# Reading a minibinder interface on ATP:cob(I)alamin adenosyltransferase

The starting design is a 63-residue, three-helix minibinder that lies across a largely hydrophobic surface of a bacterial ATP:cob(I)alamin adenosyltransferase. All structures and binding changes here are computer predictions, not measurements.

Target: MGNVVTKHSISSELAQKMIDQAVAKARQMGVAENIAILDDGGNLKAFSRMDGAPILSIEIAQNKAYTALFGVSTQDFFDFIQRDPSLLAGIPTLARVAAYGGGFPIKVGGEVVGAIGVSGAPTVQHDVDCAKAALALVPDAMRAE

Starting design: SEEENEEQFAELIVAAFEYLMQTPPSRKPEAIEAIREQFAQVPDEELRERLMKTLDEFVSFIQ

Structure prediction before any mutation:
């Protein structure tokens, strides 16, 4: 019934720290990644293409983040859509959908404030591990202002 | 028919997901209710119930 809603979006400072953490994890594992962070509106907030990361994964990383704005990981999203052949066949035809692991929502206080997507390593588990290293920086609750 | 219902299910459910994807997280509750209103207008009871069930499951899943 109100004329406006309050929303929160990831800050550039947190987004950059998350990129740095994901890159550090990728280096630790000896892999090269594309790491994308989108804000709550689906707009690119921060991005890193590590040297050696495939160019084909630049868009894939962003699509993983975009898909994760539903509020679940892209692996969980795949698990949901595979329940029904019509979902599994149809949903991936949509633009900017990546229904496979490596994308995660960024949640603060239960609110989705952005999303991270990681792509480029030899296995999806590498991508997931990088994303989770970055997610460890996300606070549990919003700061009081 | 079962085949016609499956094709309609796929068309309607994919359109609903596309609409939700294009909606920011803060406005997804409003978008979900708009989709519910549209699904409620589907005349075939079996198709309508399947659409509603799928939507409700997804809403619960993404909470």
């Amino acid at each position: 019934m109100g004329n406006v809603v309050t929303k929160h979006s990831i800050s550039s400072e947190l987004a950059q720290k998350m990129i740095d953490q994901a890159v550090a994890k990728a280096r630790q594992m000896g892999v090269a990644e594309n790491i994308a962070i989108l804000d709550d509106g689906g707009n690119l907030k921060a991005f890193s293409r590590m040297d050696g990361a495939p160019i084909l994964s630049i868009e894939i990383a962003q699509n993983k983040a975009y898909t994760a704005l539903f509020g679940v990981s892209t692996q969980d999203f795949f698990d949901f859509i595979q329940r029904d052949p019509s979902l599994l066949a149809g949903i991936p035809t949509l633009a900017r959908v990546a229904a496979y692991g490596g994308g995660f929502p960024i949640k603060v206080g239960g609110e989705v404030v952005g999303a991270i997507g990681v792509s480029g390593a030899p296995t999806v588990q590498h991508d997931v591990d990088c994303a989770k290293a970055a997610l460890a920086l996300v606070p549990d609750a919003m700061r009081a202002e | 028919s079962e085949e016609e219902n499956e094709e309609q299910f796929a068309e309607l459910i994919v359109a609903a997901f596309e609409y939700l994807m294009q909606t920011p997280p803060s406005r997804k509750p409003e978008a979900i209710e708009a989709i519910r209103e549209q699904f409620a207008q589907v005349p075939d009871e079996e198709l309508r119930e399947r659409l509603m069930k799928t939507l409700d499951e997804f809403v619960s899943f993404i909470q």

Binder helices 1 and 3 bring Phe17, Met21, Phe58 and Phe61 against an aromatic patch formed by target Phe70, Phe77 and Phe80. Helix 2 reaches target Asp40 and Val112 through Pro25, and Arg50 forms a salt bridge with target Asp84.

Each trial is compared with the reference, the best design so far. Residues belong to the binder unless marked as the target's.

## The aromatic patch and its rim

Problem 1. Predict the effect of p.Phe17Met on complex formation.

Solution. Complex formation is predicted to be disfavoured. From helix 1, Phe17 touches target Phe70, Phe77 and Ile91. Methionine keeps only the last two, suggesting that a flexible chain fills this site less well than a ring.

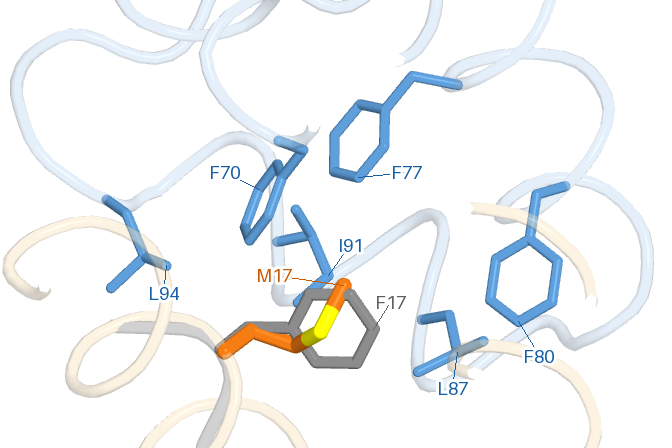
p.Phe17Met near target Phe70, Phe77 and Ile91, with the old side chain gray, the new one orange and target residues blue. Dashes in these pictures mark polar contacts in a single prediction; the text follows the consensus of the predictions, so the two can differ.

Problem 2. Would p.Ser26His be a step backward?

Solution. No, the prediction is more like standing still. On helix 2, serine grazes target Lys7 and histidine rests against it, but this peripheral contact seems to add little. The reference stays.

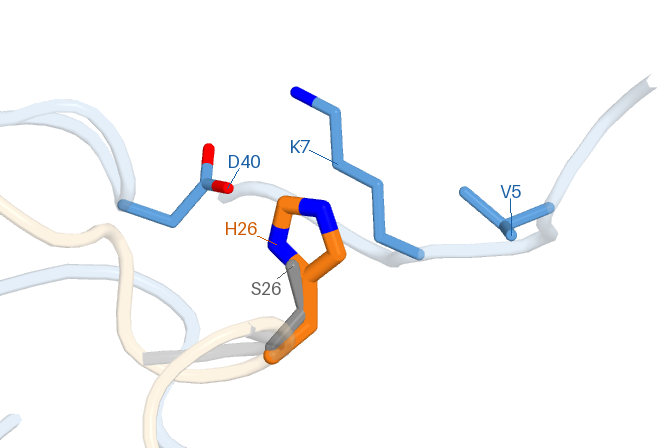
p.Ser26His with target Val5, Lys7 and Asp40.

Problem 3. Estimate whether p.Ser26Glu improves, impairs or maintains binding.

Solution. It is predicted to impair binding. Glutamate reaches target Val5 and Lys7, but without a salt bridge. Pro25 loses target Val112 and Lys28 loses target Phe70, which may outweigh the gain.

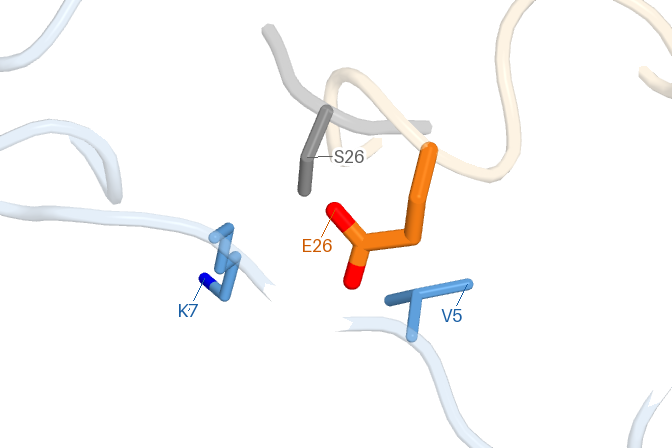
p.Ser26Glu with target Val5 and Lys7.

Problem 4. Rate p.Phe61Met as a modification.

Solution. Neutral, by prediction, and not carried forward. On helix 3, methionine gives up target Asp76 but still covers target Val72 and Phe80. Hydrophobic bulk without a ring apparently suffices here.

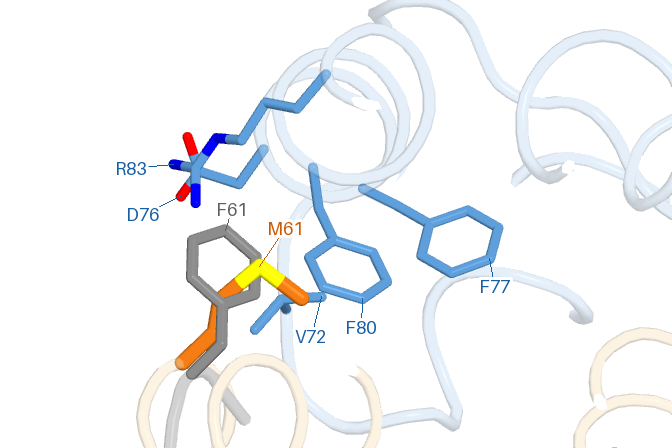
p.Phe61Met with target Val72, Asp76 and Phe80.

Problem 5. Should I prioritize p.Ile13Phe?

Solution. No, predicted binding falls. Both side chains meet target Leu87 from helix 1, and other binder residues even gain contacts, so the contacts leave this loss unexplained.

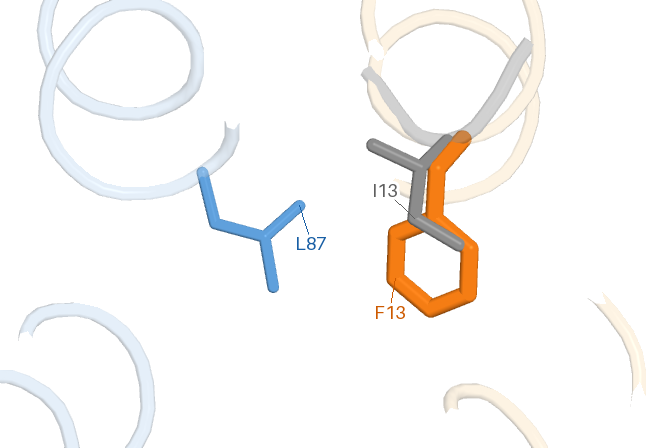
p.Ile13Phe with target Leu87.

## Helix 1 and the start of helix 2

Problem 6. Predict the effect of p.Pro25Val on complex formation.

Solution. Complex formation is predicted to be favoured, and this becomes the reference. Valine keeps proline's contacts with target Asp40 and Val112, adds target Leu69, and forms a backbone-to-backbone hydrogen bond with target Asp40. Unlike proline, valine has a backbone NH to donate, which plausibly contributes.

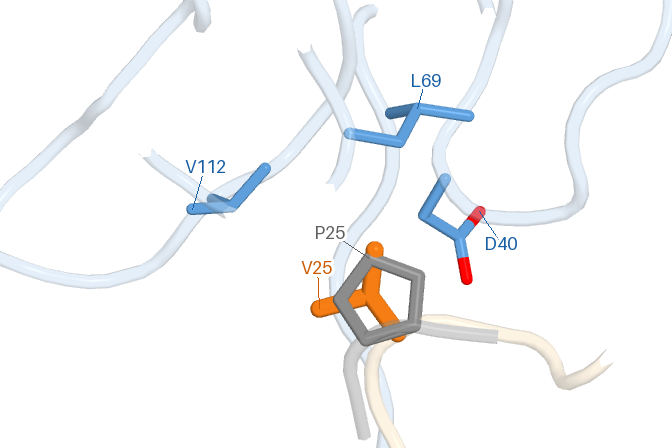
p.Pro25Val with target Asp40, Leu69 and Val112.

Problem 7. Would p.Met21Gln be a step backward?

Solution. Yes, modelled binding worsens. On helix 1, glutamine still touches target Tyr66 and Phe70 but loses target Val97 and a backbone hydrogen bond to target Tyr66. Its polar amide probably suits these greasy surroundings poorly.

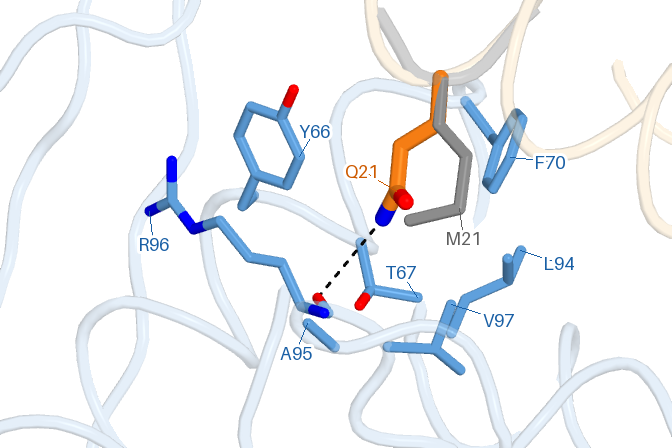
p.Met21Gln with target Tyr66, Phe70 and Val97.

Problem 8. Estimate whether p.Ala10Gln, p.Ile13Met and p.Ser26His together improve, impair or maintain binding.

Solution. They are predicted to improve it, and all three enter the reference. On helix 1, Ala10 only brushes target Ser86, whereas glutamine hydrogen-bonds to that residue's backbone and also touches target Gly90. Met13 retains target Leu87, which Phe9 now reaches too, and His26 leans on target Lys7. Histidine alone was neutral earlier, hinting at a helix 1 effect, but no single mutation can be credited.

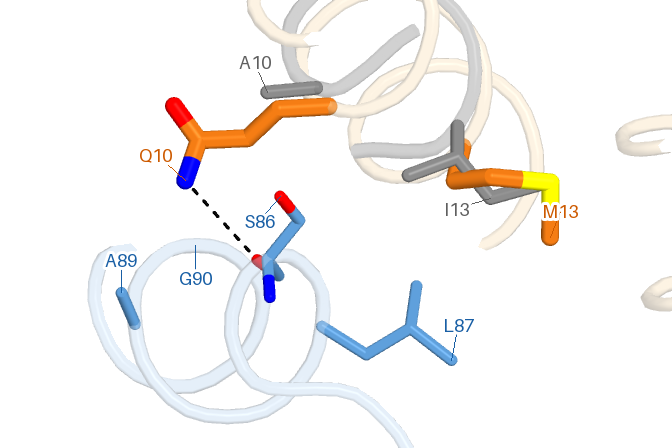
p.Ala10Gln and p.Ile13Met with target Ser86, Leu87 and Gly90.

## Around target Phe70, Phe77 and Phe80

Problem 9. Rate p.Phe58Ile as a modification.

Solution. Very harmful, by prediction. From helix 3, Phe58 touches all three phenylalanines of the target patch. Isoleucine misses target Phe77, so hydrophobicity without the ring's reach seems insufficient.

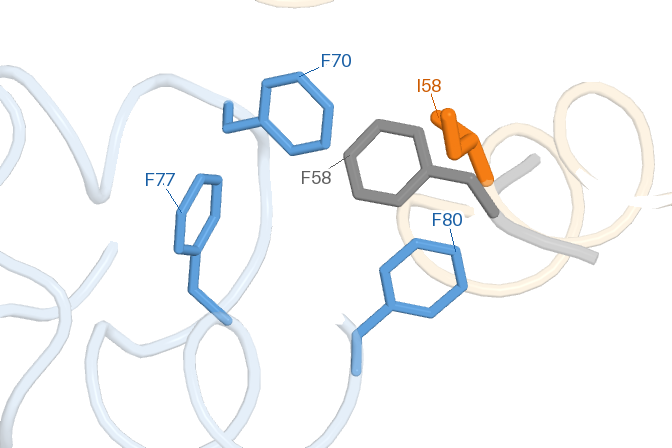
p.Phe58Ile with target Phe70, Phe77 and Phe80.

Problem 10. Should I prioritize p.Phe17Tyr with p.Met21Val and p.Val25Asn?

Solution. No, predicted binding falls sharply. Tyr17 loses target Phe70, and the shorter Val21 loses target Val97. Asn25 trades valine's packing and its bond to target Asp40 for a hydrogen bond to the backbone of target Leu69. Hydrophobic contact thins at all three sites, and their shares cannot be separated.

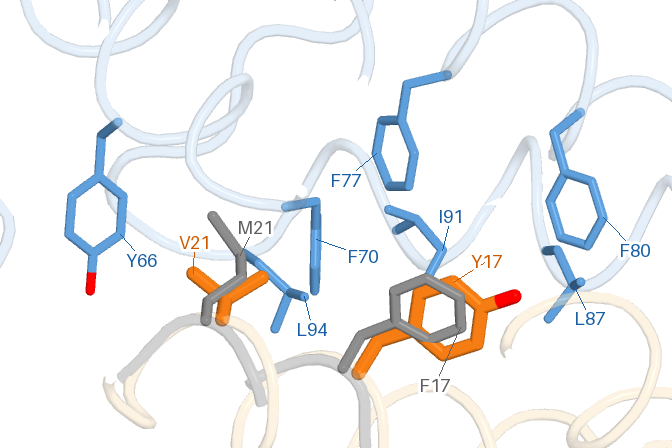
p.Phe17Tyr and p.Met21Val with target Tyr66, Phe70, Phe77 and Ile91.

Problem 11. Predict the effect of p.Glu6Arg, p.Phe58Tyr and p.Phe61His on complex formation.

Solution. Complex formation is predicted to be strongly disfavoured. On helix 1, Arg6 removes a like-charge pairing with target Asp84 but forfeits the hydrogen bond to target Ser86. Tyr58 bonds to the backbone of target Phe70 yet loses target Phe77, while His61 only skims target Val72 and Phe80. The polar gains apparently cannot repay the losses.

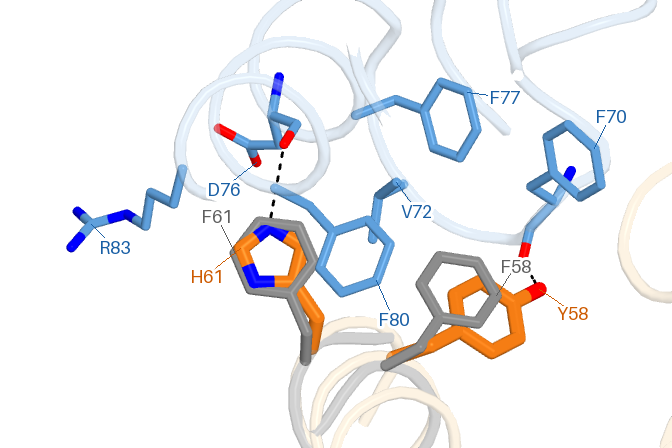
p.Phe61His and p.Phe58Tyr with target Phe70, Val72, Phe77 and Phe80.

Problem 12. Would p.Met13Glu with p.Phe17Leu and p.Phe61Leu be a step backward?

Solution. Yes, a large predicted one. The binder cannot be placed reliably, so its new contacts are unknown. Putting a charge where Met13 meets target Leu87 while removing two rings from the patch may be too much at once.

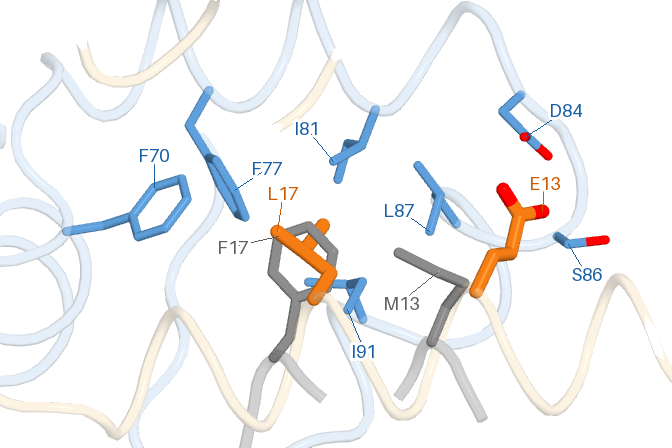
p.Phe17Leu and p.Met13Glu with target Phe70, Phe77, Leu87 and Ile91.

Problem 13. Estimate whether p.Phe58Thr improves, impairs or maintains binding.

Solution. It is predicted to impair binding severely. Small, polar threonine keeps target Phe70 and Phe80 but, like isoleucine, misses target Phe77. Val25 also loses target Leu69 and its bond to target Asp40, suggesting a shift that spreads across the interface.

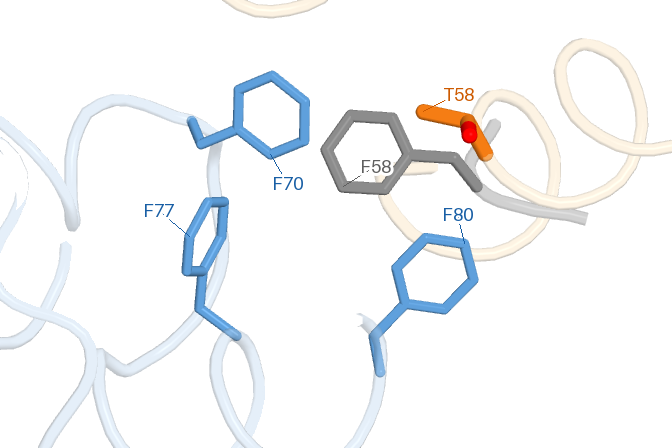
p.Phe58Thr with target Phe70, Phe77 and Phe80.

## Across the three helices

Problem 14. Rate p.Met21Leu, p.Phe58Tyr and p.Phe61Leu as a combined modification.

Solution. Harmful, by prediction. Leu61 preserves phenylalanine's contacts, but Leu21 misses target Val97, and Tyr58 again exchanges target Phe77 for a bond to the backbone of target Phe70. Val25 loses its hydrogen bond too. The drop is smaller than in trial 11, possibly in part because position 61 stays hydrophobic.

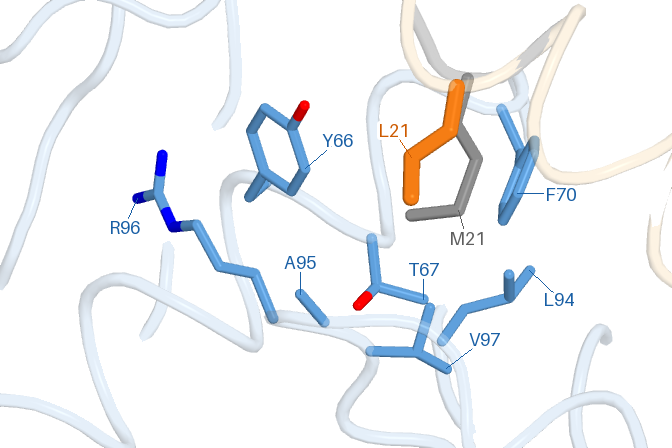
p.Met21Leu with target Tyr66, Phe70 and Val97.

Problem 15. Should I prioritize p.Leu20Tyr with p.Val25Leu and p.Phe58Met?

Solution. No, predicted binding falls steeply. On helix 1, Tyr20 touches target Phe70 as leucine does. Leu25 keeps valine's packing but not its hydrogen bond, and Met58 misses target Phe77. That last loss echoes the other position 58 variants, although this trial does not isolate it.

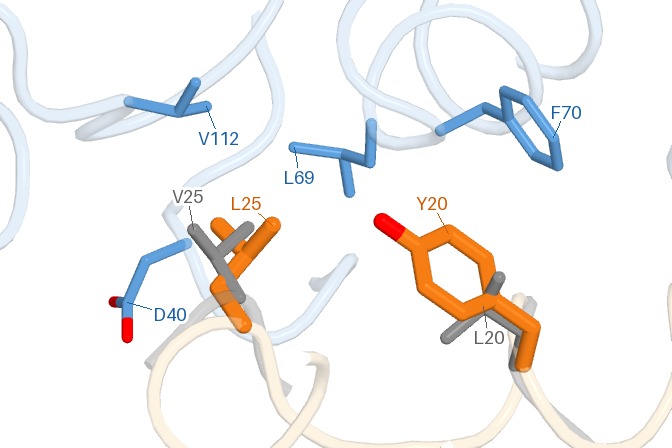
p.Val25Leu and p.Leu20Tyr with target Asp40, Leu69, Phe70 and Val112.

Problem 16. Predict the effect of p.Phe17Tyr alone on complex formation.

Solution. Complex formation is predicted to be strongly disfavoured. Tyrosine retains target Phe70, Phe77 and Ile91, so the contacts do not explain the drop. One possibility is the cost of burying a hydroxyl without a hydrogen-bond partner.

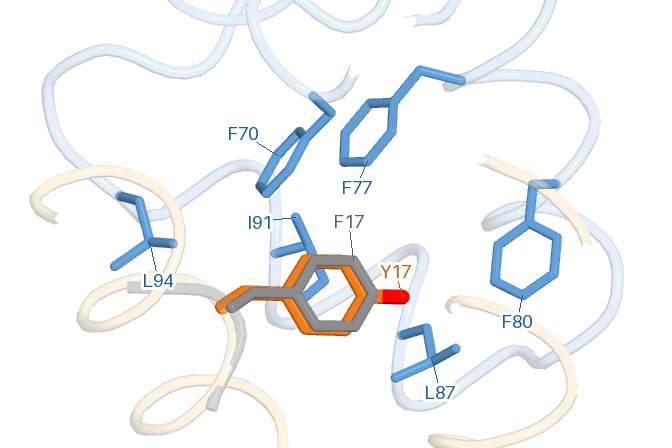
p.Phe17Tyr with target Phe70, Phe77 and Ile91.

Problem 17. Would p.Gln10Lys with p.Phe39Ile and p.Phe61Met be a step backward?

Solution. No, predicted binding holds about level, and the reference stays. Lys10 keeps target Ser86 and Gly90 without glutamine's hydrogen bond, suggesting that bond is dispensable. Position 39, on helix 2, has no lasting target contact either way. Met61 again covers target Val72 and Phe80 while releasing target Asp76.

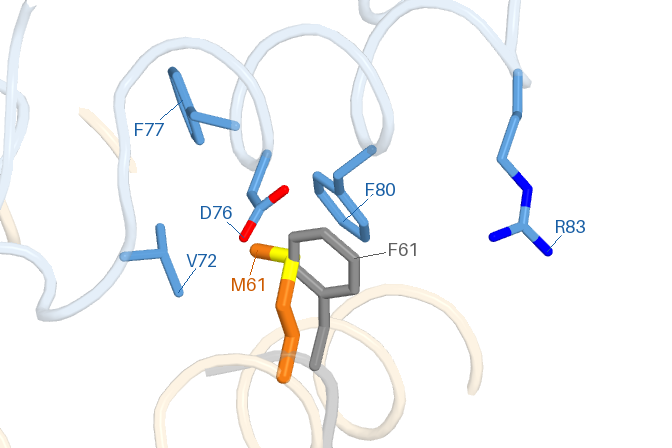
p.Phe61Met with target Val72, Asp76 and Phe80.

Problem 18. Estimate whether p.Leu20Phe, p.Thr54Gln and p.Phe61Glu together improve, impair or maintain binding.

Solution. They are predicted to impair it greatly, and no dependable binding arrangement emerges. In the reference, Leu20 touches target Phe70, and Thr54 on helix 3 grazes target Phe80 and Leu87. Glu61 would bring a negative charge beside target Asp76 and onto a hydrophobic surface, a plausible but unproven cause.

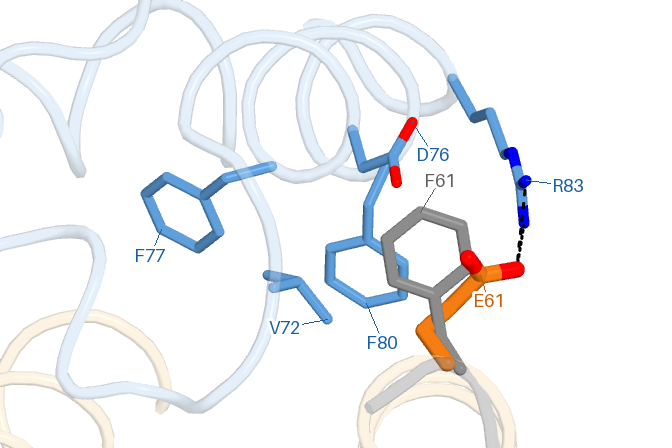
p.Phe61Glu with target Val72, Asp76 and Phe80.

## What this target wants

The best design comes from trial 8 and carries p.Ala10Gln, p.Ile13Met, p.Pro25Val and p.Ser26His. Its interface is modelled with confidence, and its predicted binding is far better than the starting design's.

Final design: SEEENEEQFQELMVAAFEYLMQTPVHRKPEAIEAIREQFAQVPDEELRERLMKTLDEFVSFIQ

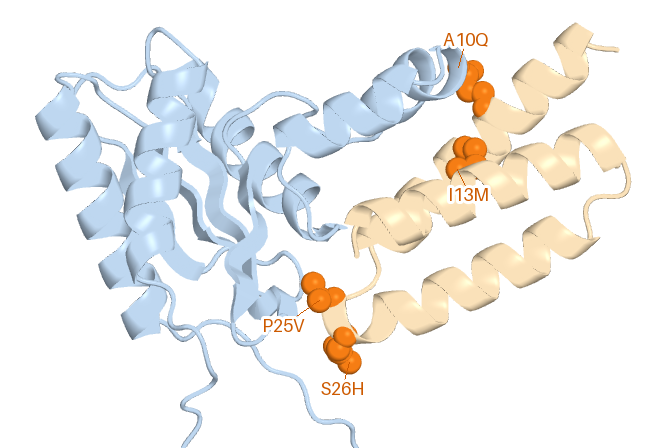
The final complex, with the target pale blue, the binder pale orange and side chains that differ from the start as orange spheres.

The predictions favour phenylalanine at binder positions 17 and 58, each touching target Phe70 and Phe77. They favour methionine at 21, the only residue tried there that reaches target Val97. Position 61 accepts phenylalanine or methionine over target Val72 and Phe80.

Around this core, they favour valine at 25, which combines packing with a backbone bond to target Asp40. Gln10, Met13 and His26 help as a set, and position 10 appears to tolerate lysine.

They argue against replacing either core phenylalanine, even with tyrosine, and against glutamine at 21, phenylalanine at 13 and glutamate at 26. Polar or charged residues at 61 also look unpromising, though they appear only in combinations.